The starting design is a nanobody modelled against a CopY family transcriptional regulator from Eubacteriales, possibly a single domain of it.

Target: MTHLQKRGAQMGRFSELSDCELTTMKCIWDSAEPVTAHEIIRQLKKNYGLNYKESTVYTFLKKLKDKGFANSYRQGVTFYFPIREEEEYRSLHLNRARDFWFKGSTTEMVRELFRLKPPTPEERDILMEILEHSC

Starting design: EVQLVESGGGLVQAGGFLRLSCELRGSISGTTITAWFRQAPGKEREFVAGMLSTGRTLEFVKGRFTISRDNAKSTVYLQMSSLKPEDTAIYFCARVDARNATLEPEDFAYWGRGTQVTVSS

The predicted pose of the binder on its target:
Amino acid sequence: MTHLQKRGAQMGRFSELSDCELTTMKCIWDSAEPVTAHEIIRQLKKNYGLNYKESTVYTFLKKLKDKGFANSYRQGVTFYFPIREEEEYRSLHLNRARDFWFKGSTTEMVRELFRLKPPTPEERDILMEILEHSC
Amino acid sequence: EVQLVESGGGLVQAGGFLRLSCELRGSISGTTITAWFRQAPGKEREFVAGMLSTGRTLEFVKGRFTISRDNAKSTVYLQMSSLKPEDTAIYFCARVDARNATLEPEDFAYWGRGTQVTVSS
Repeated sequence: MTHLQKRGAQMGRFSELSDCELTTMKCIWDSAEPVTAHEIIRQLKKNYGLNYKESTVYTFLKKLKDKGFANSYRQGVTFYFPIREEEEYRSLHLNRARDFWFKGSTTEMVRELFRLKPPTPEERDILMEILEHSC
Repeated sequence: EVQLVESGGGLVQAGGFLRLSCELRGSISGTTITAWFRQAPGKEREFVAGMLSTGRTLEFVKGRFTISRDNAKSTVYLQMSSLKPEDTAIYFCARVDARNATLEPEDFAYWGRGTQVTVSS
């Protein structure tokens, strides 16, 4: 629980979610509207095969609120909505991986990605368009 | 300094349309909610709709009222359609840090002065 806080000054300060918390948060991000705990439970089962007890999901939701990722309000039942967006979290973690594992090198990170999964011809065409647009 | 300036209220016939505006002056760091509340005579303020500064909407009254924004004008709108006499109320714009939101009026830190909406039969 507290190990990430102890390491913040040395290792970066972004990763605050356990795998379970992140998966729960993904259900909230993927919902176009504020969402109930029961819908989150349903999505965890349907999309991830995760059959958590209701009390366990409420624990994850409390942690997400405490960490400032989500909040809630009552309208008959409790609805959850994201405070921090998935793009922000994803961007921070991509930057962290590039900086920590690849010494800030985009080219080395891309080289490793293609070593792990070589691009298809279609992906190569798209990547060329991306490079032309970015430059 | 944060200020909220409402406009667009008035008298309208049942079935009509009205667009309320809330100009947002000043900034609040972090993710915020801008919300519309309404207060009918003899009743407490009630949440109508809200929008996160990230662009997501928090709407309870589906179908007839839509919240939107224009970032270039720093303005949040409440589009009201198919108006009914029971929609008659003072409409308030309010803002809060999203971490403090339970969408109860007492949680909101900043309030406009309100704009009257009157829907006649």

All structures and effects described here are a structural model's predictions, plausible but untested. Numbering is sequential along each chain, rather than by an antibody scheme, and edits always concern the binder.

The nanobody lies across the target's strands and neighboring loops. CDR3 makes backbone hydrogen bonds to target Asn71, while Ile33 in CDR1 and Leu52 and Leu58 in CDR2 gather around target Phe81. Binder Thr31 meets target Ile83, binder Arg56 pairs with target Glu85, and framework Phe60 rests on target Tyr73 and Gln75. This design is the current lead at the outset.

## Design 1

The edits p.Ala98Ile + p.Leu103Thr fall in CDR3, where Ala98 touches target Asn71 and Ile83, and Leu103 rests on target Tyr73. The modelled interaction gets much weaker, with no reliable pose. Isoleucine may crowd position 98, while threonine offers the tyrosine less nonpolar surface.

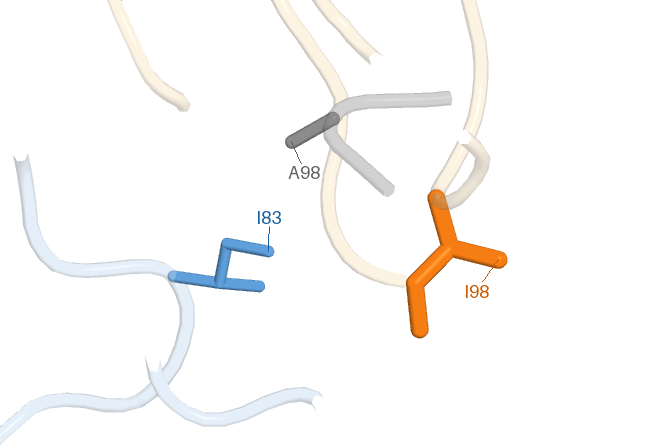
Edit p.Ala98Ile, overlaid on the earlier pose near target Ile83, with the old side chain gray, the new orange and the target blue. Dashes in these pictures mark polar contacts in a single prediction; the description keeps to bonds found in a majority of the models.

## Design 2

In p.Thr54Ser + p.Arg56Ile + p.Asn100Arg, Thr54 and Arg56 both start out bonded to target Glu85, Arg56 also hydrogen-bonds to the backbone of target Trp29 and Ser31, and Asn100 grazes target Asn71. The result is a weaker modelled interaction. Ser54 and Ile56 merely pack on target Glu85 and Pro82, respectively, and Arg100 finds no steady partner. The lost polar bonds may contribute.

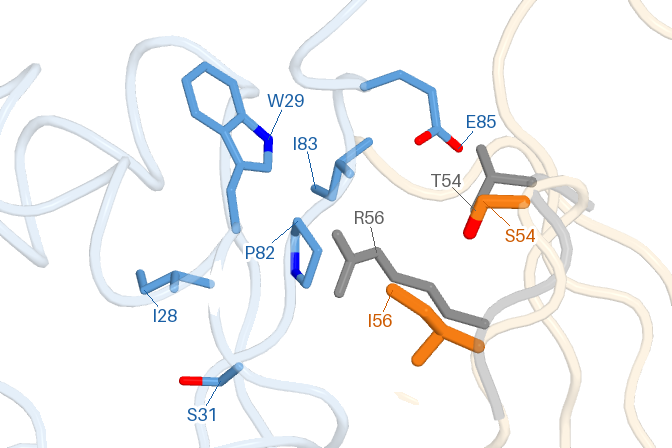
Edits p.Arg56Ile + p.Thr54Ser near target Trp29, Ser31, Pro82 and Glu85.

## Design 3

With p.Thr31Ala + p.Arg99Gly + p.Ala101Leu, the changes reach Thr31, hydrogen-bonded to the backbone of target Ile83, and two CDR3 residues whose backbones bond to target Asn71. The modelled interaction weakens sharply, and placement becomes uncertain. Glycine may loosen the loop, or leucine may obstruct its approach.

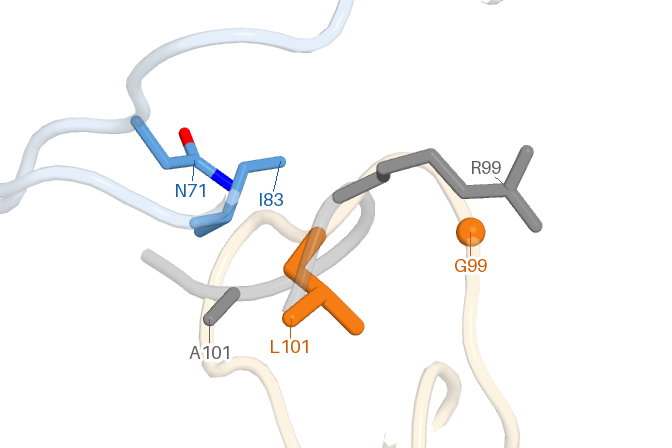
Edits p.Ala101Leu + p.Arg99Gly near target Asn71 and Ile83.

## Design 4

Next comes p.Thr57Ala + p.Leu58Asp + p.Ala98Gln. Thr57 brushes target Pro34, Leu58 covers target Pro34 and Phe81, and Ala98 adjoins target Asn71 and Ile83. A far weaker modelled interaction follows, without a dependable pose. A charge against nonpolar rings and extra bulk at 98 are both plausible causes.

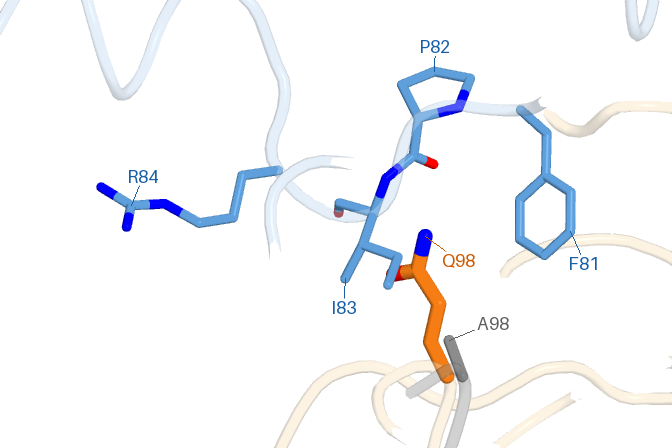
Edit p.Ala98Gln, overlaid on the earlier pose near target Phe81 and Ile83.

## Design 5

The pair p.Arg56Ile + p.Leu103Ile replaces the arginine bridging to target Glu85 and the leucine on target Tyr73. The modelled interaction gets weaker. Ile56 packs on target Pro34 and Pro82, and Ile103 and Leu58 meet target Tyr73, but Thr54 loses its hydrogen bond. The added packing apparently fails to offset the polar losses here.

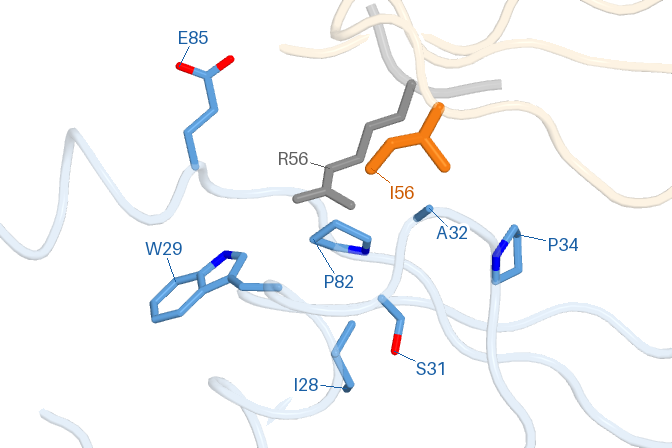
Edit p.Arg56Ile near target Pro34, Pro82 and Glu85.

## Design 6

Before p.Leu52Ile + p.Thr102Ile, Leu52 sits against target Phe81 and Thr102 skims target Ser72 to Arg74. The modelled interaction becomes much weaker, and no trustworthy pose emerges. Branching nearer the backbone may spoil the fit at 52, and position 102 loses a hydroxyl.

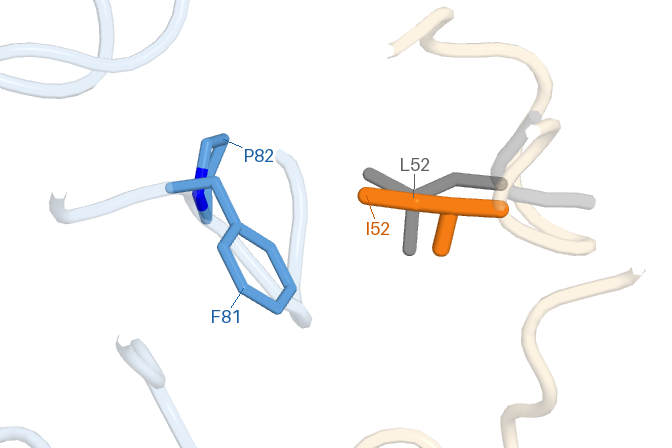
Edit p.Leu52Ile near target Phe81 and Pro82.

## Design 7

The edits p.Ile33Leu + p.Ala101Leu alter a side-chain contact with target Phe81 and a residue backbone-bonded to target Asn71. The model gives a far weaker interaction and no settled pose. Leu101 is shared with design 3, suggesting limited room there, though neither design isolates it.

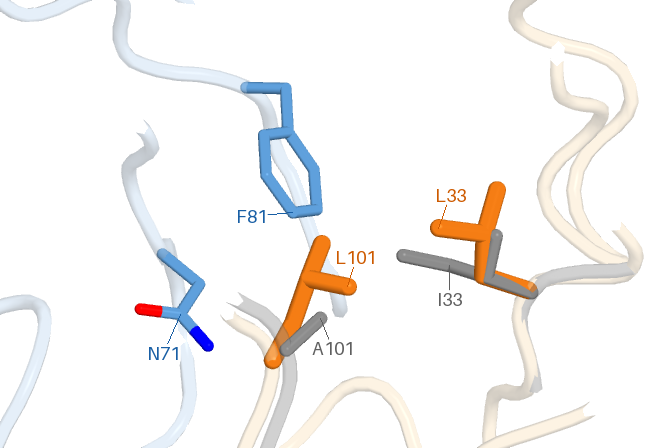
Edits p.Ala101Leu + p.Ile33Leu, overlaid on the earlier pose near target Asn71 and Phe81.

## Design 8

In p.Leu58Thr + p.Ala101Asn, polar residues replace the leucine over target Pro34 and Phe81 and the alanine beside target Asn71. The modelled interaction weakens greatly, leaving the pose unresolved. Threonine may cover the rings poorly, and asparagine may be too large for 101.

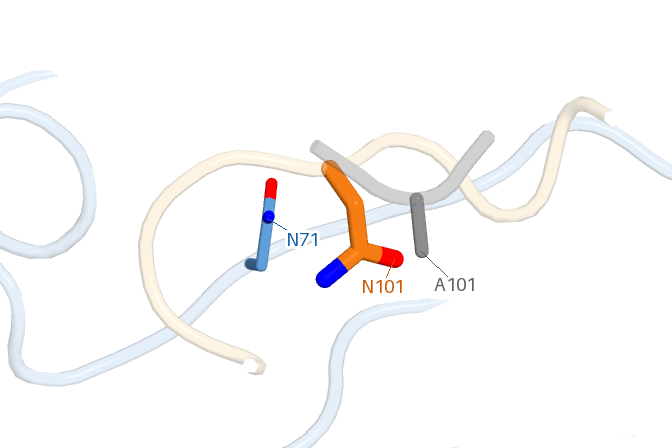
Edit p.Ala101Asn beside target Asn71.

## Design 9

With p.Asn100Ser + p.Leu103Ile, the residues exchanged are one grazing target Asn71 and one lying on target Tyr73. The modelled interaction is weaker. Ser100 still grazes Asn71, and Ile103 reaches target Gln75 as well as Tyr73, so the contacts do not explain the decline.

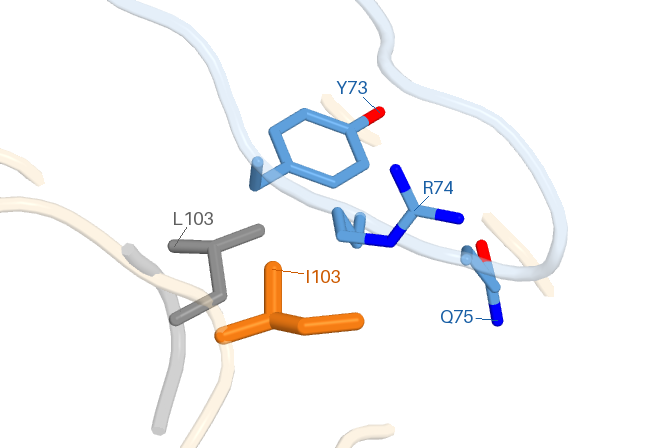
Edit p.Leu103Ile near target Tyr73, Arg74 and Gln75.

## Design 10

The combination p.Arg56Ile + p.Ala101Gly removes the salt-bridge partner of target Glu85 and trims the alanine at target Asn71. The modelled interaction stays about the same. Gly101 keeps the backbone bond, and Ile56 packs on target Pro34 and Pro82. Thr54 loses its hydrogen bond, but Leu58 reaches target Tyr73 and the Phe60 backbone bonds to target Gln75. Glycine may compensate for losing the arginine. The starting design remains the current lead.

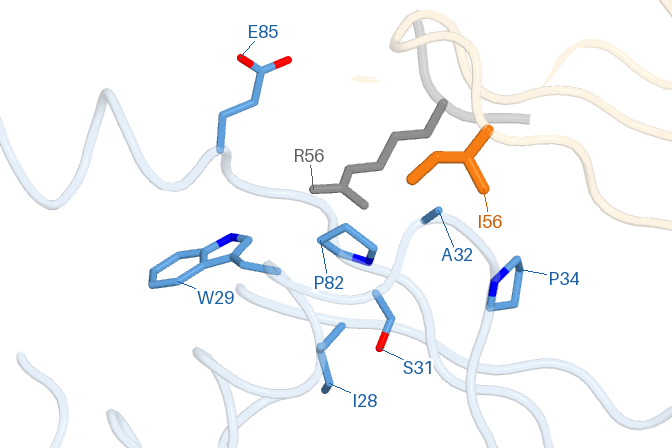
Edit p.Arg56Ile near target Trp29, Ser31, Pro34, Pro82 and Glu85.

## Design 11

The set p.Thr31Ile + p.Arg99Gln + p.Ala101Gly changes the threonine bonded to target Ile83 and two residues backbone-bonded to target Asn71. The modelled interaction gets stronger, and this becomes the current lead.

Ile31 trades its hydrogen bond for packing across target Ile83 and Arg84. Gln99 packs on target Gly68 and hydrogen-bonds to the backbone of helical target residues Lys65 and Asp66, a good use for an amide. Both Gln99 and Gly101 retain their Asn71 bonds. These gains seem to outweigh the hydrogen bonds lost by Thr54 and Arg56, although no single edit can be credited.

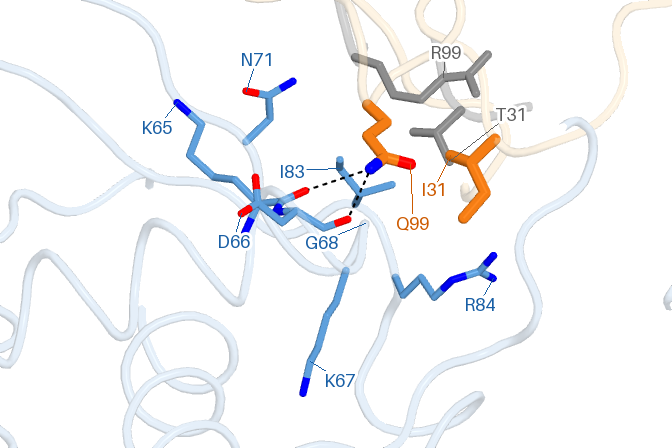
Edits p.Arg99Gln + p.Thr31Ile near target Lys65, Asp66, Gly68, Ile83 and Arg84.

## Design 12

Applied to the current lead, p.Leu52Tyr + p.Thr54Val + p.Gly101Trp affects residues touching target Phe81, Glu85 and Asn71, respectively. The modelled interaction turns much weaker, with no credible pose. The large aromatic rings probably overfill closely fitted sites.

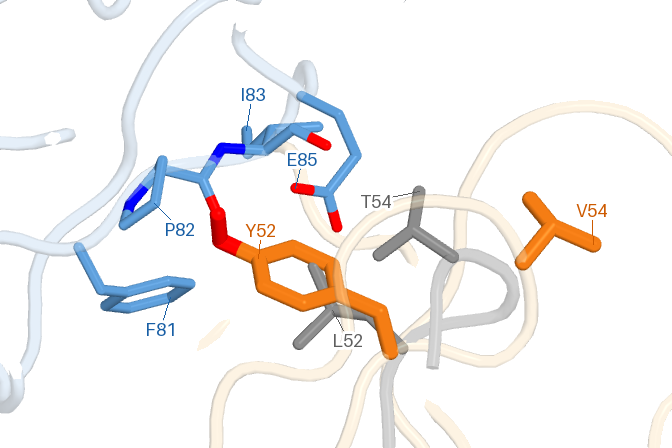
Edits p.Leu52Tyr + p.Thr54Val near target Phe81 and Glu85.

## Design 13

Ahead of p.Leu58Phe + p.Ala98Val + p.Asn100Thr, Leu58 contacts target Phe81, Ala98 meets target Asn71 and Ile83, and Asn100 lies just within reach of Asn71. The modelled interaction weakens severely and the pose is uncertain. Staying hydrophobic may not suffice if 58 and 98 cannot take added bulk.

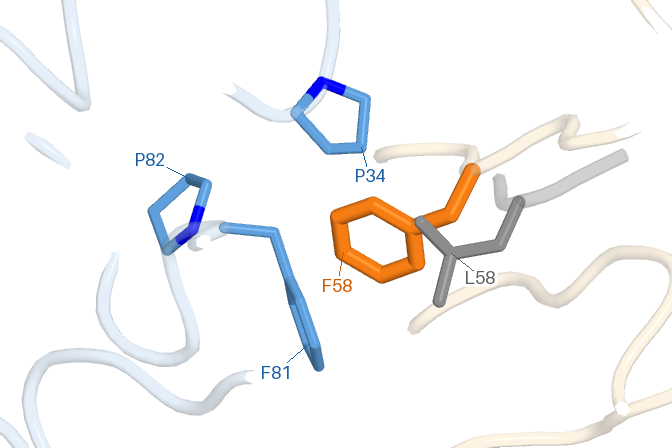
Edit p.Leu58Phe near target Pro34, Phe81 and Pro82.

## Design 14

The edits p.Ile31Phe + p.Leu52Tyr put aromatics where Ile31 spans target Ile83 and Arg84 and Leu52 meets target Phe81. A much weaker modelled interaction results, without reliable placement. Tyr52 recurs from design 12, making it a suspect, though Phe31 could also clash.

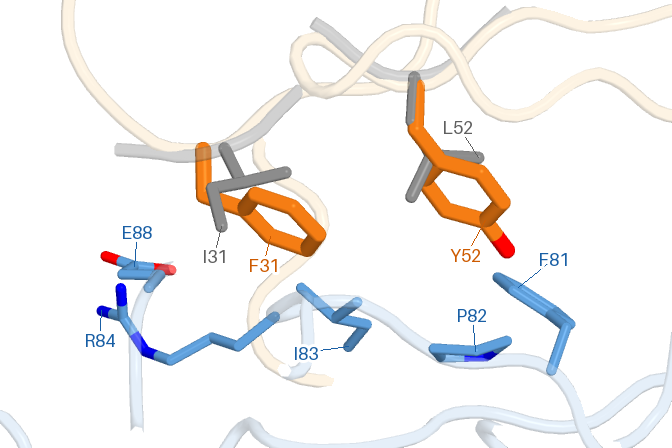
Edits p.Leu52Tyr + p.Ile31Phe, overlaid on the earlier pose near target Phe81, Ile83 and Arg84.

## Design 15

In p.Leu52Met + p.Ala98Asp + p.Leu103Arg, the original side chains pack on target Phe81, Ile83 and Tyr73, respectively. The modelled interaction is far weaker, and the model settles on no pose. Burying charges at formerly nonpolar contacts is probably costly, which obscures methionine's own effect.

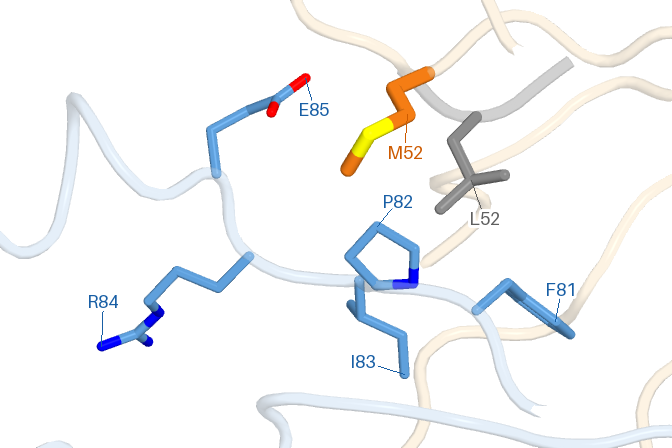
Edit p.Leu52Met near target Phe81, Pro82 and Ile83.

## Design 16

With p.Leu52Pro + p.Thr54Ala + p.Leu103Phe, the edits replace residues resting on target Phe81, Glu85 and Tyr73. The modelled interaction gets much weaker and lacks a dependable pose. Proline may distort CDR2, and phenylalanine may fit poorly against the tyrosine.

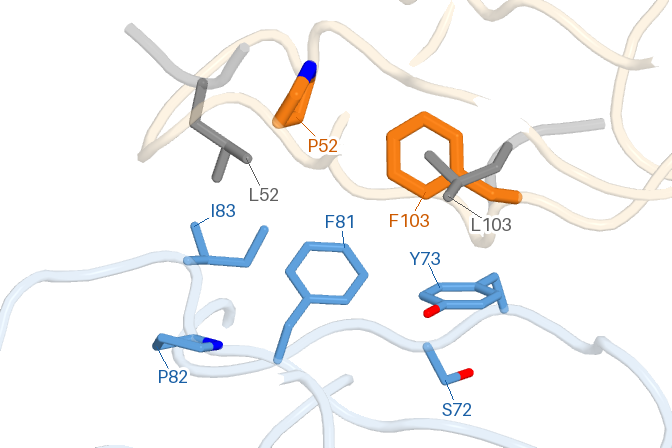
Edits p.Leu103Phe + p.Leu52Pro near target Tyr73 and Phe81.

## Design 17

The pair p.Asn100Asp + p.Leu103Ile changes the asparagine brushing target Asn71 and the leucine on target Tyr73. The modelled interaction strengthens, making this the current lead.

The new residues keep much the same contacts, but Thr102 now packs on target Asn71 and Phe81 and hydrogen-bonds to the backbone of target Ser72. Meanwhile, Gln99 and Gly101 give up their Asn71 bonds. The gain may therefore come from CDR3 resettling. Ile103 also appears in the weaker designs 5 and 9, so any benefit seems to depend on context.

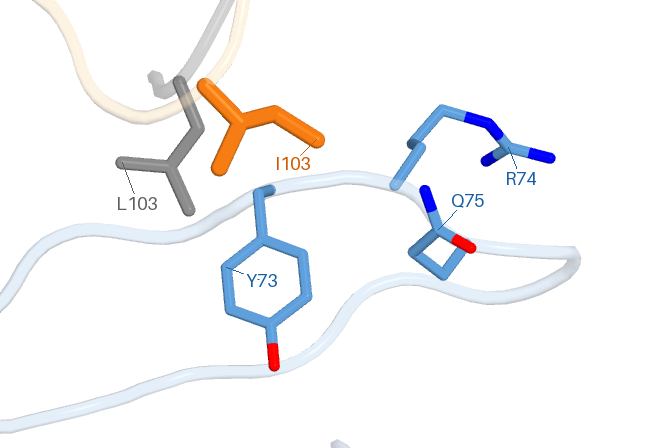
Edit p.Leu103Ile beside target Tyr73, Arg74 and Gln75.

## Design 18

The edits p.Gln99Arg + p.Ile103Leu restore two starting residues, replacing the glutamine at target Lys65, Asp66 and Gly68 and the isoleucine on target Tyr73. The modelled interaction gets weaker.

Leu103 keeps the Tyr73 contact. Arg99 packs on target Gly68 and Ile83 but lacks the helix hydrogen bonds and approaches the like charge of target Arg13. The backbone bonds from 99 and 101 to target Asn71 return, as does Ile33 packing on target Phe81, while Thr102 loses its new contacts. Repulsion and the loop rearrangement may both contribute.

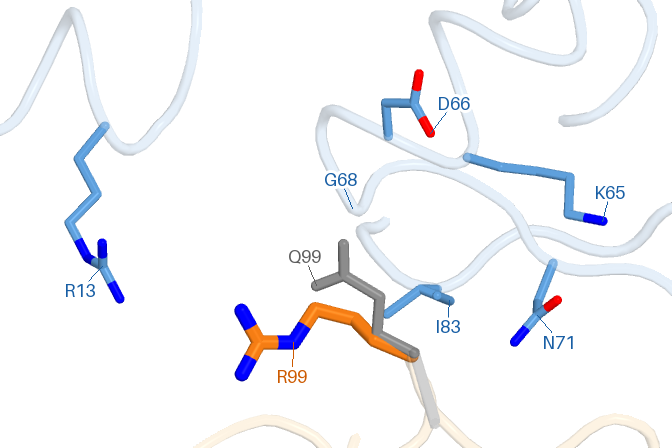
Edit p.Gln99Arg near target Arg13, Lys65, Asp66 and Gly68.

## The resulting design

Design 17 is the best overall, carrying p.Thr31Ile + p.Arg99Gln + p.Asn100Asp + p.Ala101Gly + p.Leu103Ile. Its modelled interaction is far stronger than the starting design's, and its interface is confidently predicted.

Final design: EVQLVESGGGLVQAGGFLRLSCELRGSISGITITAWFRQAPGKEREFVAGMLSTGRTLEFVKGRFTISRDNAKSTVYLQMSSLKPEDTAIYFCARVDAQDGTIEPEDFAYWGRGTQVTVSS

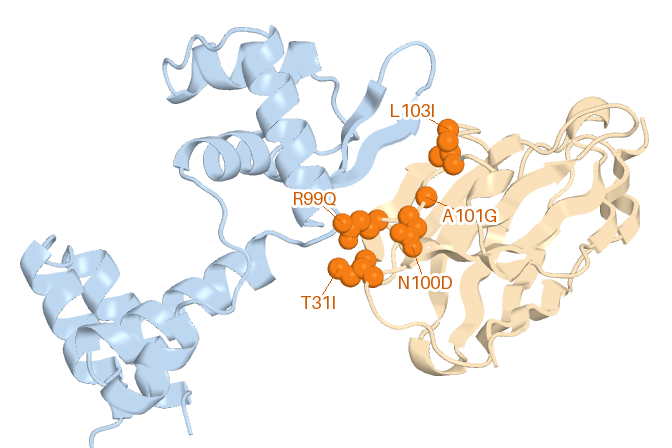
The final complex, with the target pale blue, the binder pale orange and side chains changed from the start as orange spheres.

## What the predictions favor

The predictions favor closely fitted nonpolar side chains at the center: binder Leu52 and Leu58 on target Phe81, Ile103 and Phe60 on target Tyr73, and Ile31 and Ala98 on target Ile83. Polar partners surround them. Binder Gln99 bonds to the target helix backbone, Thr102 bonds to the backbone of target Ser72, and Arg56 and framework Lys62 form salt bridges with target Glu85 and Glu33, respectively.

CDR3 appears to need small residues beside target Asn71, with alanine at 98 and glycine or alanine at 101. Every design that enlarges either position beyond alanine, or replaces Leu52 or Leu58, has a much weaker modelled interaction. Because edits always come in combination, these preferences remain inferences. They argue against bulk at 98 and 101, charges or new aromatic rings in the packed center, and a positive side chain at 99 near target Arg13.